# Substitutions in a minibinder against a Polaribacter GyrI-like protein

The target, a GyrI-like domain-containing protein from Polaribacter: MKTNTVVKQVETLALAAISYKGKMDAIGAVYDRLVQWAAPKGLINEDTKMVTIYHDSPKTTDSSSLRISACIVLNKPISVEGEITQKTLESTKCLVSSLEITPMQFQQAWEASFAWMLKNGYQKSTIAPFEIYYNNAQEHPENKFIVDLCIPIL

The starting design, a 65-residue minibinder: MSWELQFGLLFFFISLEQAALVVKTEKEKEEIKERYKKQLEEMEKKFGVSLDEEEKYVDEFLERV

Computed backbone of the complex, before any changes:
């Protein structure tokens, strides 16, 4: 898989999030709860962006104890309640891999992004890696995500 | 928009690939195959969709492991 990887400053993102500790494959239900909260507030439309934040690496952390945040990008001030929290991802320099990929290609894409980082002499910062999704893959003719894989770097 | 299915499938495949990294025996491989195919069946029922291409991918992927 060929990646289109660049170093750039990723702008500040205001987010509403549900964070959990558990298995990675539980996130579908978490995103469902996030969308159930977001939809009545007018946050779900064709310009909606979602973000997954990986607070722990699946390669080094027990697979049942991963800390993950499921997030939606906010373009206007909005109050949060219940399990929904407000987060800000402050602007940070990232290694950004911009891709149009199937669900089956994400693992390989992340591996390629980290390999590119090492090959080009960059070091990961302590800021958690994240994905930014720009589309609903269910509406893509080949079920592909239009996605940025972001590795914050020193 | 079916955001639950989108992220369910995404993280289904990431989970499958992580499980495959630690497979050592054909028995473990068959157990993973059974587990993940059952998850696909549950998603098919919940969302009213066909996931036959995803199931085919699971078979082909595990054959290479």
């Amino acid at each position: 898989m060929k990646t289109n990887t660049v170093v750039k400053q990723v702008e500040t993102l205001a987010l509403a999030a549900i964070s959990y500790k558990g298995k990675m494959d539980a996130i579908g239900a978490v995103y469902d709860r996030l969308v159930q909260w977001a939809a009545p507030k007018g946050l779900i439309n064709e310009d909606t962006k979602m973000v997954t934040i990986y607070h722990d690496s699946p390669k080094t952390t027990d697979s049942s104890s991963l800390r993950i945040s499921a997030c939606i990008v906010l373009n206007k001030p909005i109050s949060v309640e219940g399990e929904i929290t407000q987060k800000t991802l402050e602007s940070t320099k990232c290694l950004v891999s911009s891709l149009e990929i199937t669900p089956m290609q994400f693992q390989q894409a992340w591996e390629a992004s980290f390999a590119w980082m090492l090959k080009n002499g960059y070091q990961k910062s302590t800021i958690a890696p994240f994905e930014i999704y720009y589309n609903n893959a269910q509406e893509h003719p080949e079920n592909k995500f239009i996605v940025d894989l972001c590795i914050p770097i020193l | 928009m079916s955001w639950e299915l989108q992220f369910g499938l995404l993280f289904f495949f990431i989970s499958l690939e992580q499980a495959a990294l630690v497979v050592k025996t054909e028995k473990e491989k068959e157990e993973i195959k059974e587990r993940y195919k059952k998850q696909l069946e549950e998603m098919e029922k919940k969302f009213g969709v066909s996931l036959d291409e995803e199931e085919k991918y699971v078979d082909e992927f595990l054959e290479r492991v």

The target site combines hydrophobic and aromatic side chains from helices (M24, I27, Y31, P103, M104, F106) and strands (M50, Y54, Y133, F145). It also holds acidic D25, D32 and E131, and polar Q107, N136 and Q138. The three-helix binder meets it mainly through helix 1.

All structures and binding outcomes here are computer predictions rather than measurements. Each trial makes substitutions in the template, the best binder so far, and is compared with it.

## Trial 1: Q6→F, F7→L

Problem. How does the binder fare with neighboring substitutions Q6→F and F7→L in helix 1?

Solution. It ranks far worse, with no reliable bound structure, so the template stays. Binder Q6 normally hydrogen-bonds to the backbone of target A137, while binder F7 rests against target Y31, M50 and Y133. Phenylalanine cannot supply that bond and leucine is smaller than the ring it replaces, so either loss could matter.

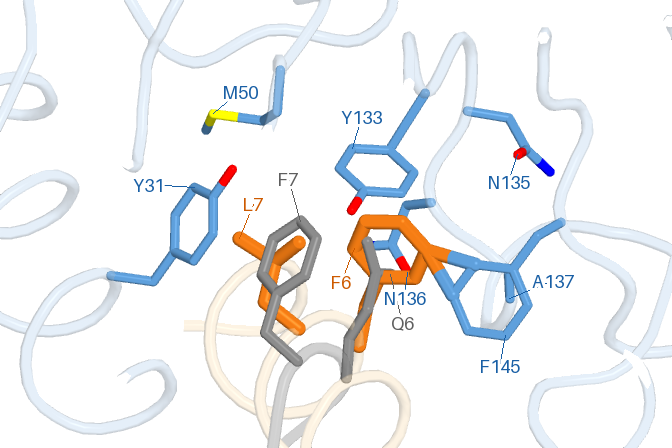
Q6→F and F7→L, with old side chains gray, new ones orange, and target residues including Y31, Y133 and A137 blue. Dashes in these pictures mark polar contacts in a single prediction; the description keeps to bonds found in a majority of the models.

## Trial 2: L5→F, F7→Y, G8→E, L21→V

Problem. What happens when helix 1 takes L5→F, F7→Y, G8→E and L21→V?

Solution. Predicted binding is far weaker, the pose is uncertain, and nothing is kept. In the template, L5 touches target Q138, F7 meets target Y31, M50 and Y133, G8 grazes target G28, and L21 has no consistent partner. Burying a new hydroxyl at position 7 may be costly, but no substitution is isolated.

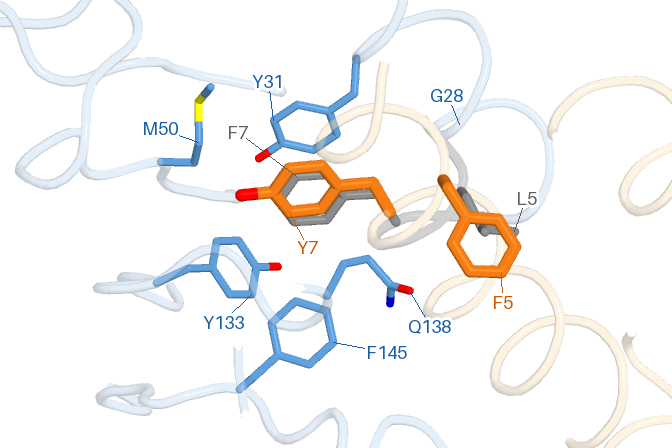
F7→Y and L5→F with target Y31, M50, Y133 and Q138.

## Trial 3: W3→L, F13→I

Problem. W3→L and F13→I make two aromatic positions in helix 1 aliphatic. What follows?

Solution. The variant ranks far worse, cannot be placed confidently, and is dropped. Binder W3 spans target V35, M50 and N136 in the template, and binder F13 covers target P103 and M104. Smaller side chains probably cover these patches less fully.

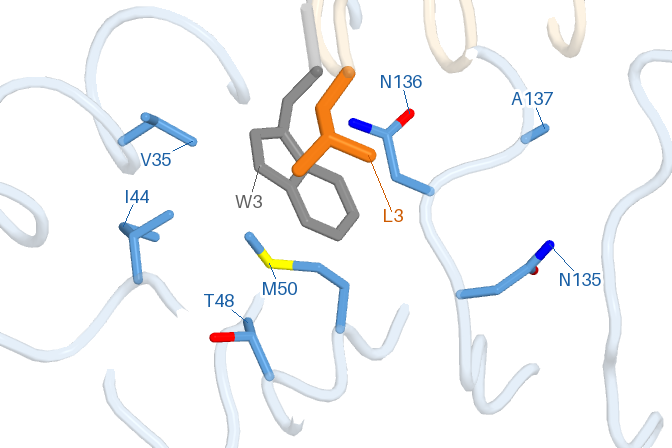
W3→L, overlaid on the template's pose, with target V35, M50 and N136.

## Trial 4: Y36→F

Problem. Y36→F removes a hydroxyl from helix 2. How does the design rank?

Solution. It ranks better and becomes the template. Neither side chain touches the target consistently, and elsewhere binder Q18 loses its hydrogen bond to target Q107. The contacts do not explain the gain.

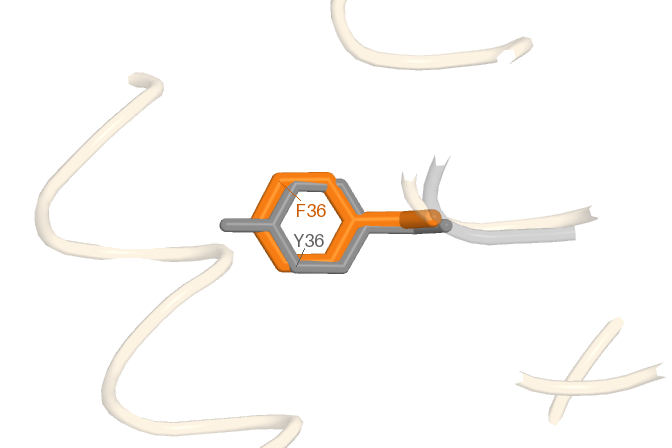
Y36→F, with no target residue near enough to draw.

## Trial 5: Q6→F, L10→M, F11→Y, Y57→L

Problem. What comes of Q6→F, L10→M and F11→Y in helix 1, plus Y57→L in helix 3?

Solution. Far weaker predicted binding and an unresolved pose leave the template in place. Binder Q6 gives up its bond to the target A137 backbone. Three packing positions also change: L10 against target F106, Y133 and F145; F11 against target M24, I27, T52 and Y54; and Y57 against target M104. Any could contribute.

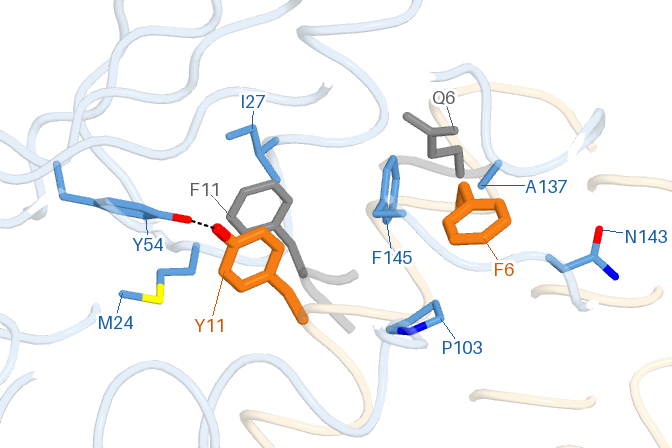
F11→Y and Q6→F with target M24, I27, Y54 and A137.

## Trial 6: W3→M, E4→Y, Q6→T, F7→W

Problem. How does the start of helix 1 respond to W3→M, E4→Y, Q6→T and F7→W?

Solution. The design ranks far worse, lacks a dependable pose, and is discarded. Tyrosine removes the charge of binder E4 beside acidic target D32. Any benefit may be outweighed by reshaping W3 and F7, which both touch target M50, or by shortening Q6, which reaches target A137.

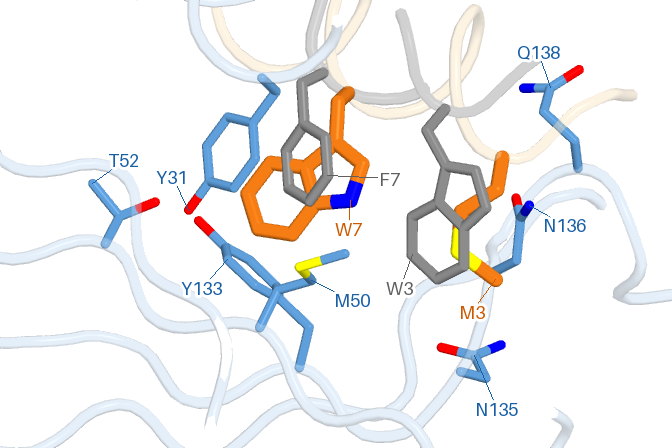
F7→W and W3→M, overlaid on the template's pose, with target Y31, M50 and Y133.

## Trial 7: M1→I, L9→A, L10→E, F11→L

Problem. M1→I at the N-terminus joins L9→A, L10→E and F11→L in helix 1. What is predicted?

Solution. Predicted binding is much weaker, with no trustworthy complex, and the template stands. Binder M1 only brushes the target, but L9 lies on target P103, and L9→A and F11→L both trim contacting side chains. L10→E may also be costly, since it directs a charge toward target F106, Y133 and F145.

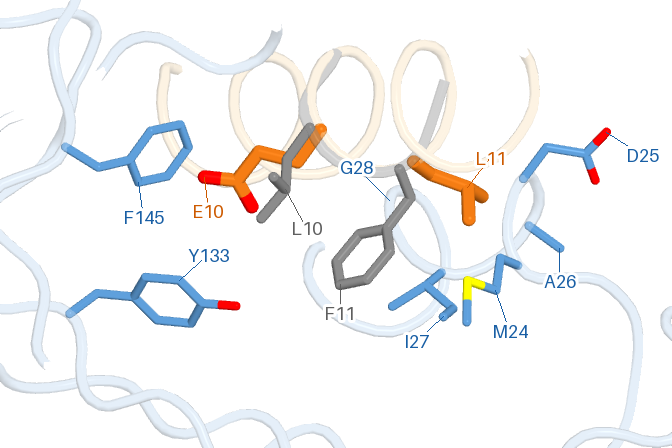
F11→L and L10→E, overlaid on the template's pose, with target M24, I27, Y133 and F145.

## Trial 8: F7→L

Problem. What does F7→L in helix 1 do by itself?

Solution. It ranks far worse and is not adopted. Leucine keeps target Y31 and Y133 but exchanges target M50 for F145. Binder W3 leaves target V35 and gains target Y133 and N135, while binder L5 loses target Q138. In this template, the rearranged packing apparently fails to replace the ring.

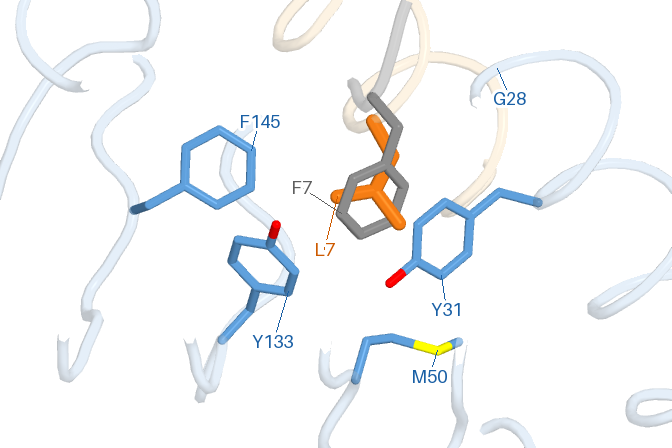
F7→L with target Y31, M50, Y133 and F145.

## Trial 9: G8→Q, I14→M

Problem. G8→Q and I14→M put longer side chains on helix 1. Which way does the ranking move?

Solution. The pair ranks better and enters the template. Where glycine hardly reaches target G28, Q8 packs against it and hydrogen-bonds to target D32. Flexible M14 retains isoleucine's partners, target M24 and F106. Binder F11 also gains target Y31, and binder E4's charge is no longer close to target D32. Fuller packing and less repulsion may both help, though neither substitution is tested alone.

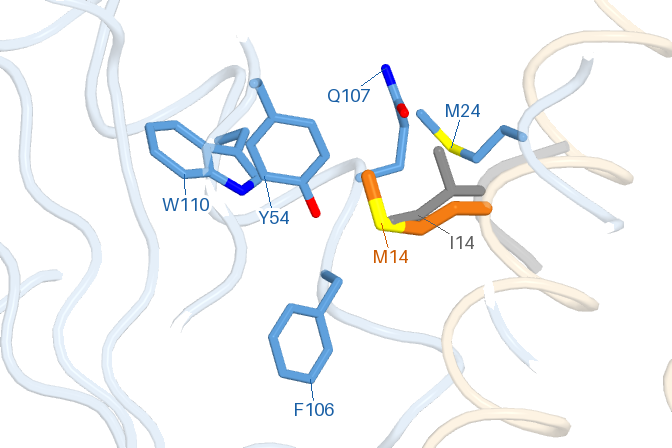
I14→M with target M24, F106, Q107 and W110.

## Trial 10: W3→L, L10→Y

Problem. W3→L removes an aromatic side chain from helix 1 and L10→Y adds one. What results?

Solution. Predicted binding becomes far weaker, the placement is doubtful, and both are dropped. Template W3 reaches target V35, I44, T48, M50, N135 and N136, a spread leucine is unlikely to match. Tyrosine at position 10 may crowd target F106, Y133 and F145.

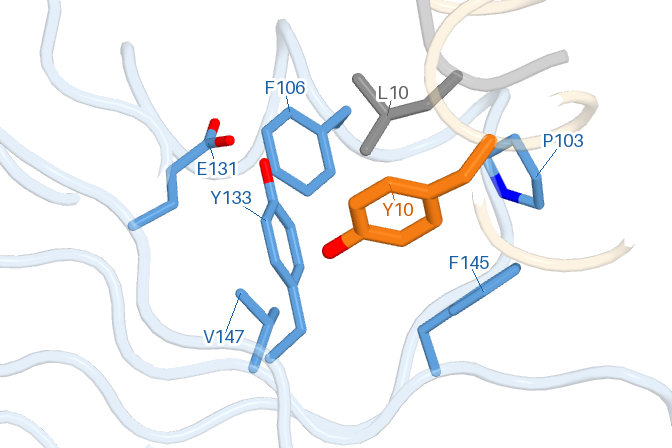
L10→Y with target F106, E131, Y133 and F145.

## Trial 11: E4→W, F11→Y, F13→L, Y57→F

Problem. How do E4→W, F11→Y and F13→L in helix 1 fare alongside Y57→F in helix 3?

Solution. Together they rank far worse, give no credible pose, and are set aside. Tryptophan adds bulk where E4 meets target D32 and V35, and tyrosine adds a hydroxyl where F11 nestles among target M24, I27, Y31, T52 and Y54. Binder F13 and Y57 both touch target M104. Crowding or lost packing could be responsible.

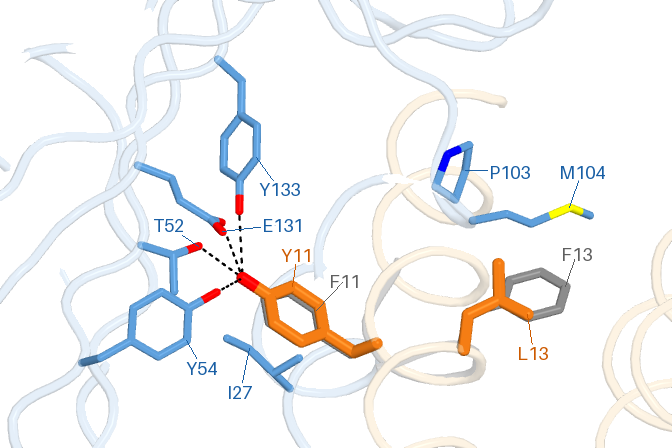
F11→Y and F13→L with target I27, Y54, P103 and M104.

## Trial 12: L9→I, L10→E, M14→I, E17→N

Problem. What is the effect of L9→I, L10→E, M14→I and E17→N along helix 1?

Solution. Predicted binding is far weaker, so the template holds. All four positions keep their packing partners, but E10 brings negative charge near target E131. Although it hydrogen-bonds to target Y133, that probably cannot repay repulsion and burial among aromatic rings. Binder F11 also loses target Y31, and binder S15 its bond to the target D25 backbone, so the cause may be shared.

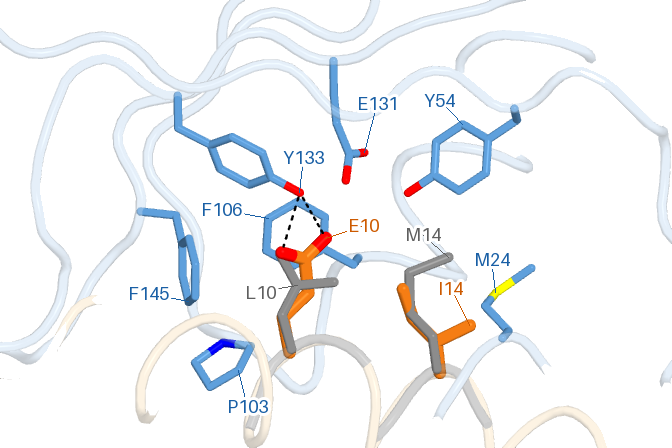
L10→E and M14→I with target M24, F106, E131 and Y133.

## Trial 13: S2→R, L10→G, R35→H, Q39→N

Problem. S2→R alters the opening loop, L10→G helix 1, and R35→H and Q39→N helix 2. How does this rank?

Solution. It ranks far worse, without a convincing pose, and is rejected. In the template, S2 hydrogen-bonds to target N136, while target D25 takes a salt bridge from binder R35 and a hydrogen bond from binder Q39. Histidine and asparagine may not reach that far. Glycine removes the L10 side chain and could also loosen the helix.

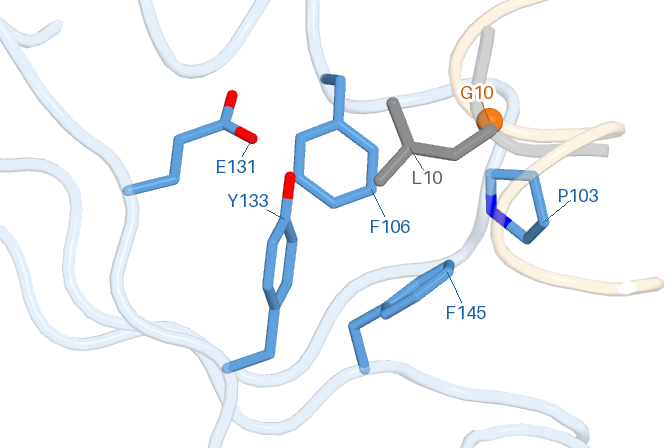
L10→G with target F106, Y133 and F145.

## Trial 14: E4→A, E17→Q

Problem. E4→A and E17→Q remove two negative charges from helix 1. What changes?

Solution. The ranking is about the same, and the template is retained. A4 still touches target D32 but loses target V35. Q17 stays against target Q107 and adds a hydrogen bond to the target M104 backbone, while binder Q8 loses its bond to target D32. These gains and losses may cancel.

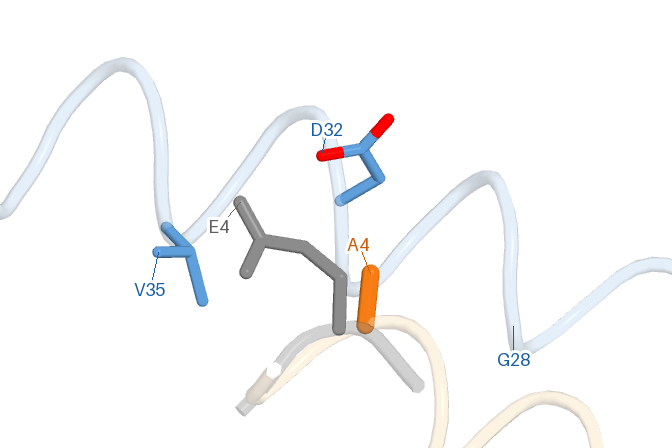
E4→A with target G28, D32 and V35.

## Trial 15: S2→E, L10→I

Problem. What follows from S2→E in the opening loop and L10→I in helix 1?

Solution. Predicted binding is weaker, and neither is kept. Position 2 loses its hydrogen bond to target N136 and places an acid near target E139. I10 keeps leucine's aromatic partners and adds target P103. Repulsion is a plausible cause, especially as binder E4's charge again approaches target D32, but isoleucine's branching may matter too.

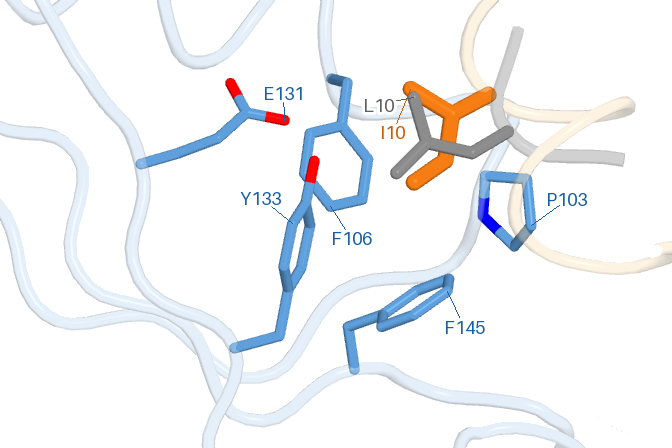
L10→I with target P103, F106, Y133 and F145.

## Trial 16: F7→L, Y57→K

Problem. How does F7→L in helix 1 fare when paired with Y57→K in helix 3?

Solution. The combination ranks better and is the new template. L7 again trades target M50 for F145, and binder W3 gains target Y133, this time without losing target V35. K57 touches target M104 as tyrosine does, and the binder M1 backbone gains a hydrogen bond to target N136. The contrast with trial 8 may come from K57, from the Q8 and M14 now in the binder, or from both.

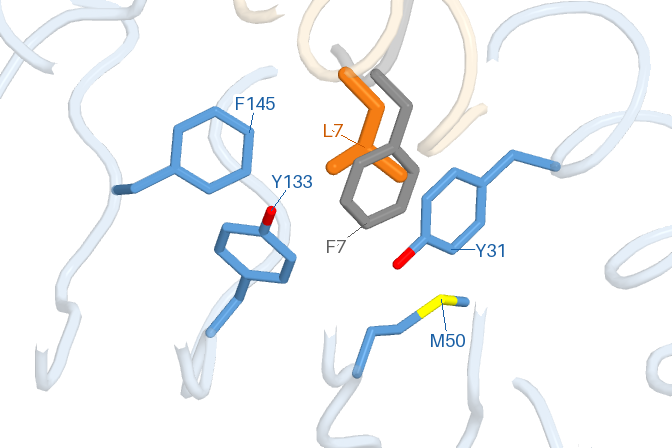
F7→L amid target Y31, M50, Y133 and F145.

## Trial 17: E4→V, E17→Q, E28→D, E31→K

Problem. What happens with E4→V and E17→Q in helix 1, plus E28→D and E31→K in helix 2?

Solution. Predicted binding is stronger, and all four are carried forward. V4 removes the like charge beside target D32 and, unlike alanine, keeps target V35. Q17 again bonds to the target M104 backbone, its amide offering a donor that glutamate lacks. Binder F61 also gains target M104. Binder positions 28 and 31 make no lasting contact before or after, but could act indirectly, so valine cannot take sole credit.

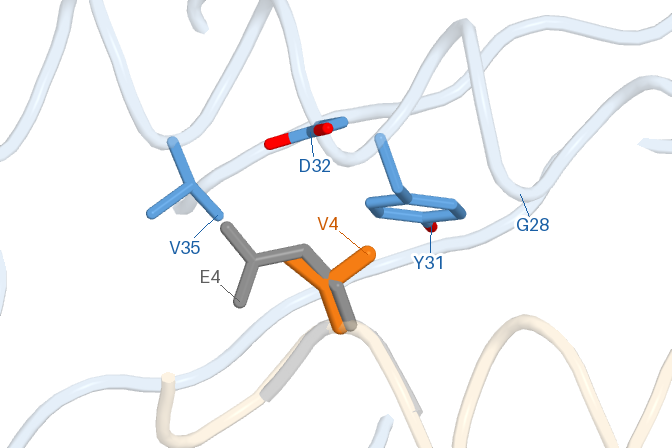
E4→V with target G28, Y31, D32 and V35.

## The resulting design

The best design comes from trial 17 and ranks far better than the start: MSWVLQLQLLFFFMSLQQAALVVKTEKDKEKIKERFKKQLEEMEKKFGVSLDEEEKKVDEFLERV

It carries E4→V, F7→L, G8→Q, I14→M, E17→Q, E28→D, E31→K, Y36→F and Y57→K, and its interface is predicted with confidence.

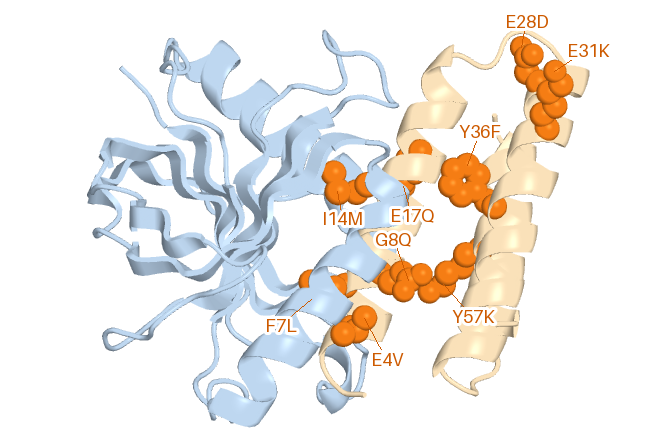
The whole final complex, with the target pale blue, the binder pale orange, and side chains that differ from the start as orange spheres.

## What this target wants from a binder

The predictions favor a hydrophobic face on helix 1. It carries a broad W3 against target M50 and Y133, an aliphatic L10 among target F106, Y133 and F145, and phenyl rings at 11 and 13, against target Y54 and M104 respectively. Binder M14 extends this face to target M24. Position 7 takes phenylalanine or leucine, depending on the surrounding sequence.

Around this core, the favored design has an uncharged V4 beside target D32, and glutamines at 6, 17 and 18 that hydrogen-bond to target Q138, M104 and Q107 respectively. Binder R35 and K46 form salt bridges with target D25 and D32, while binder K57 and F61 rest on target M104.

The predictions disfavor variants that shrink binder W3 or F13, replace F11, put charge, bulk or glycine at position 10, or bring acids near target E131 and E139. Because those substitutions come in combinations, each warning is an inference.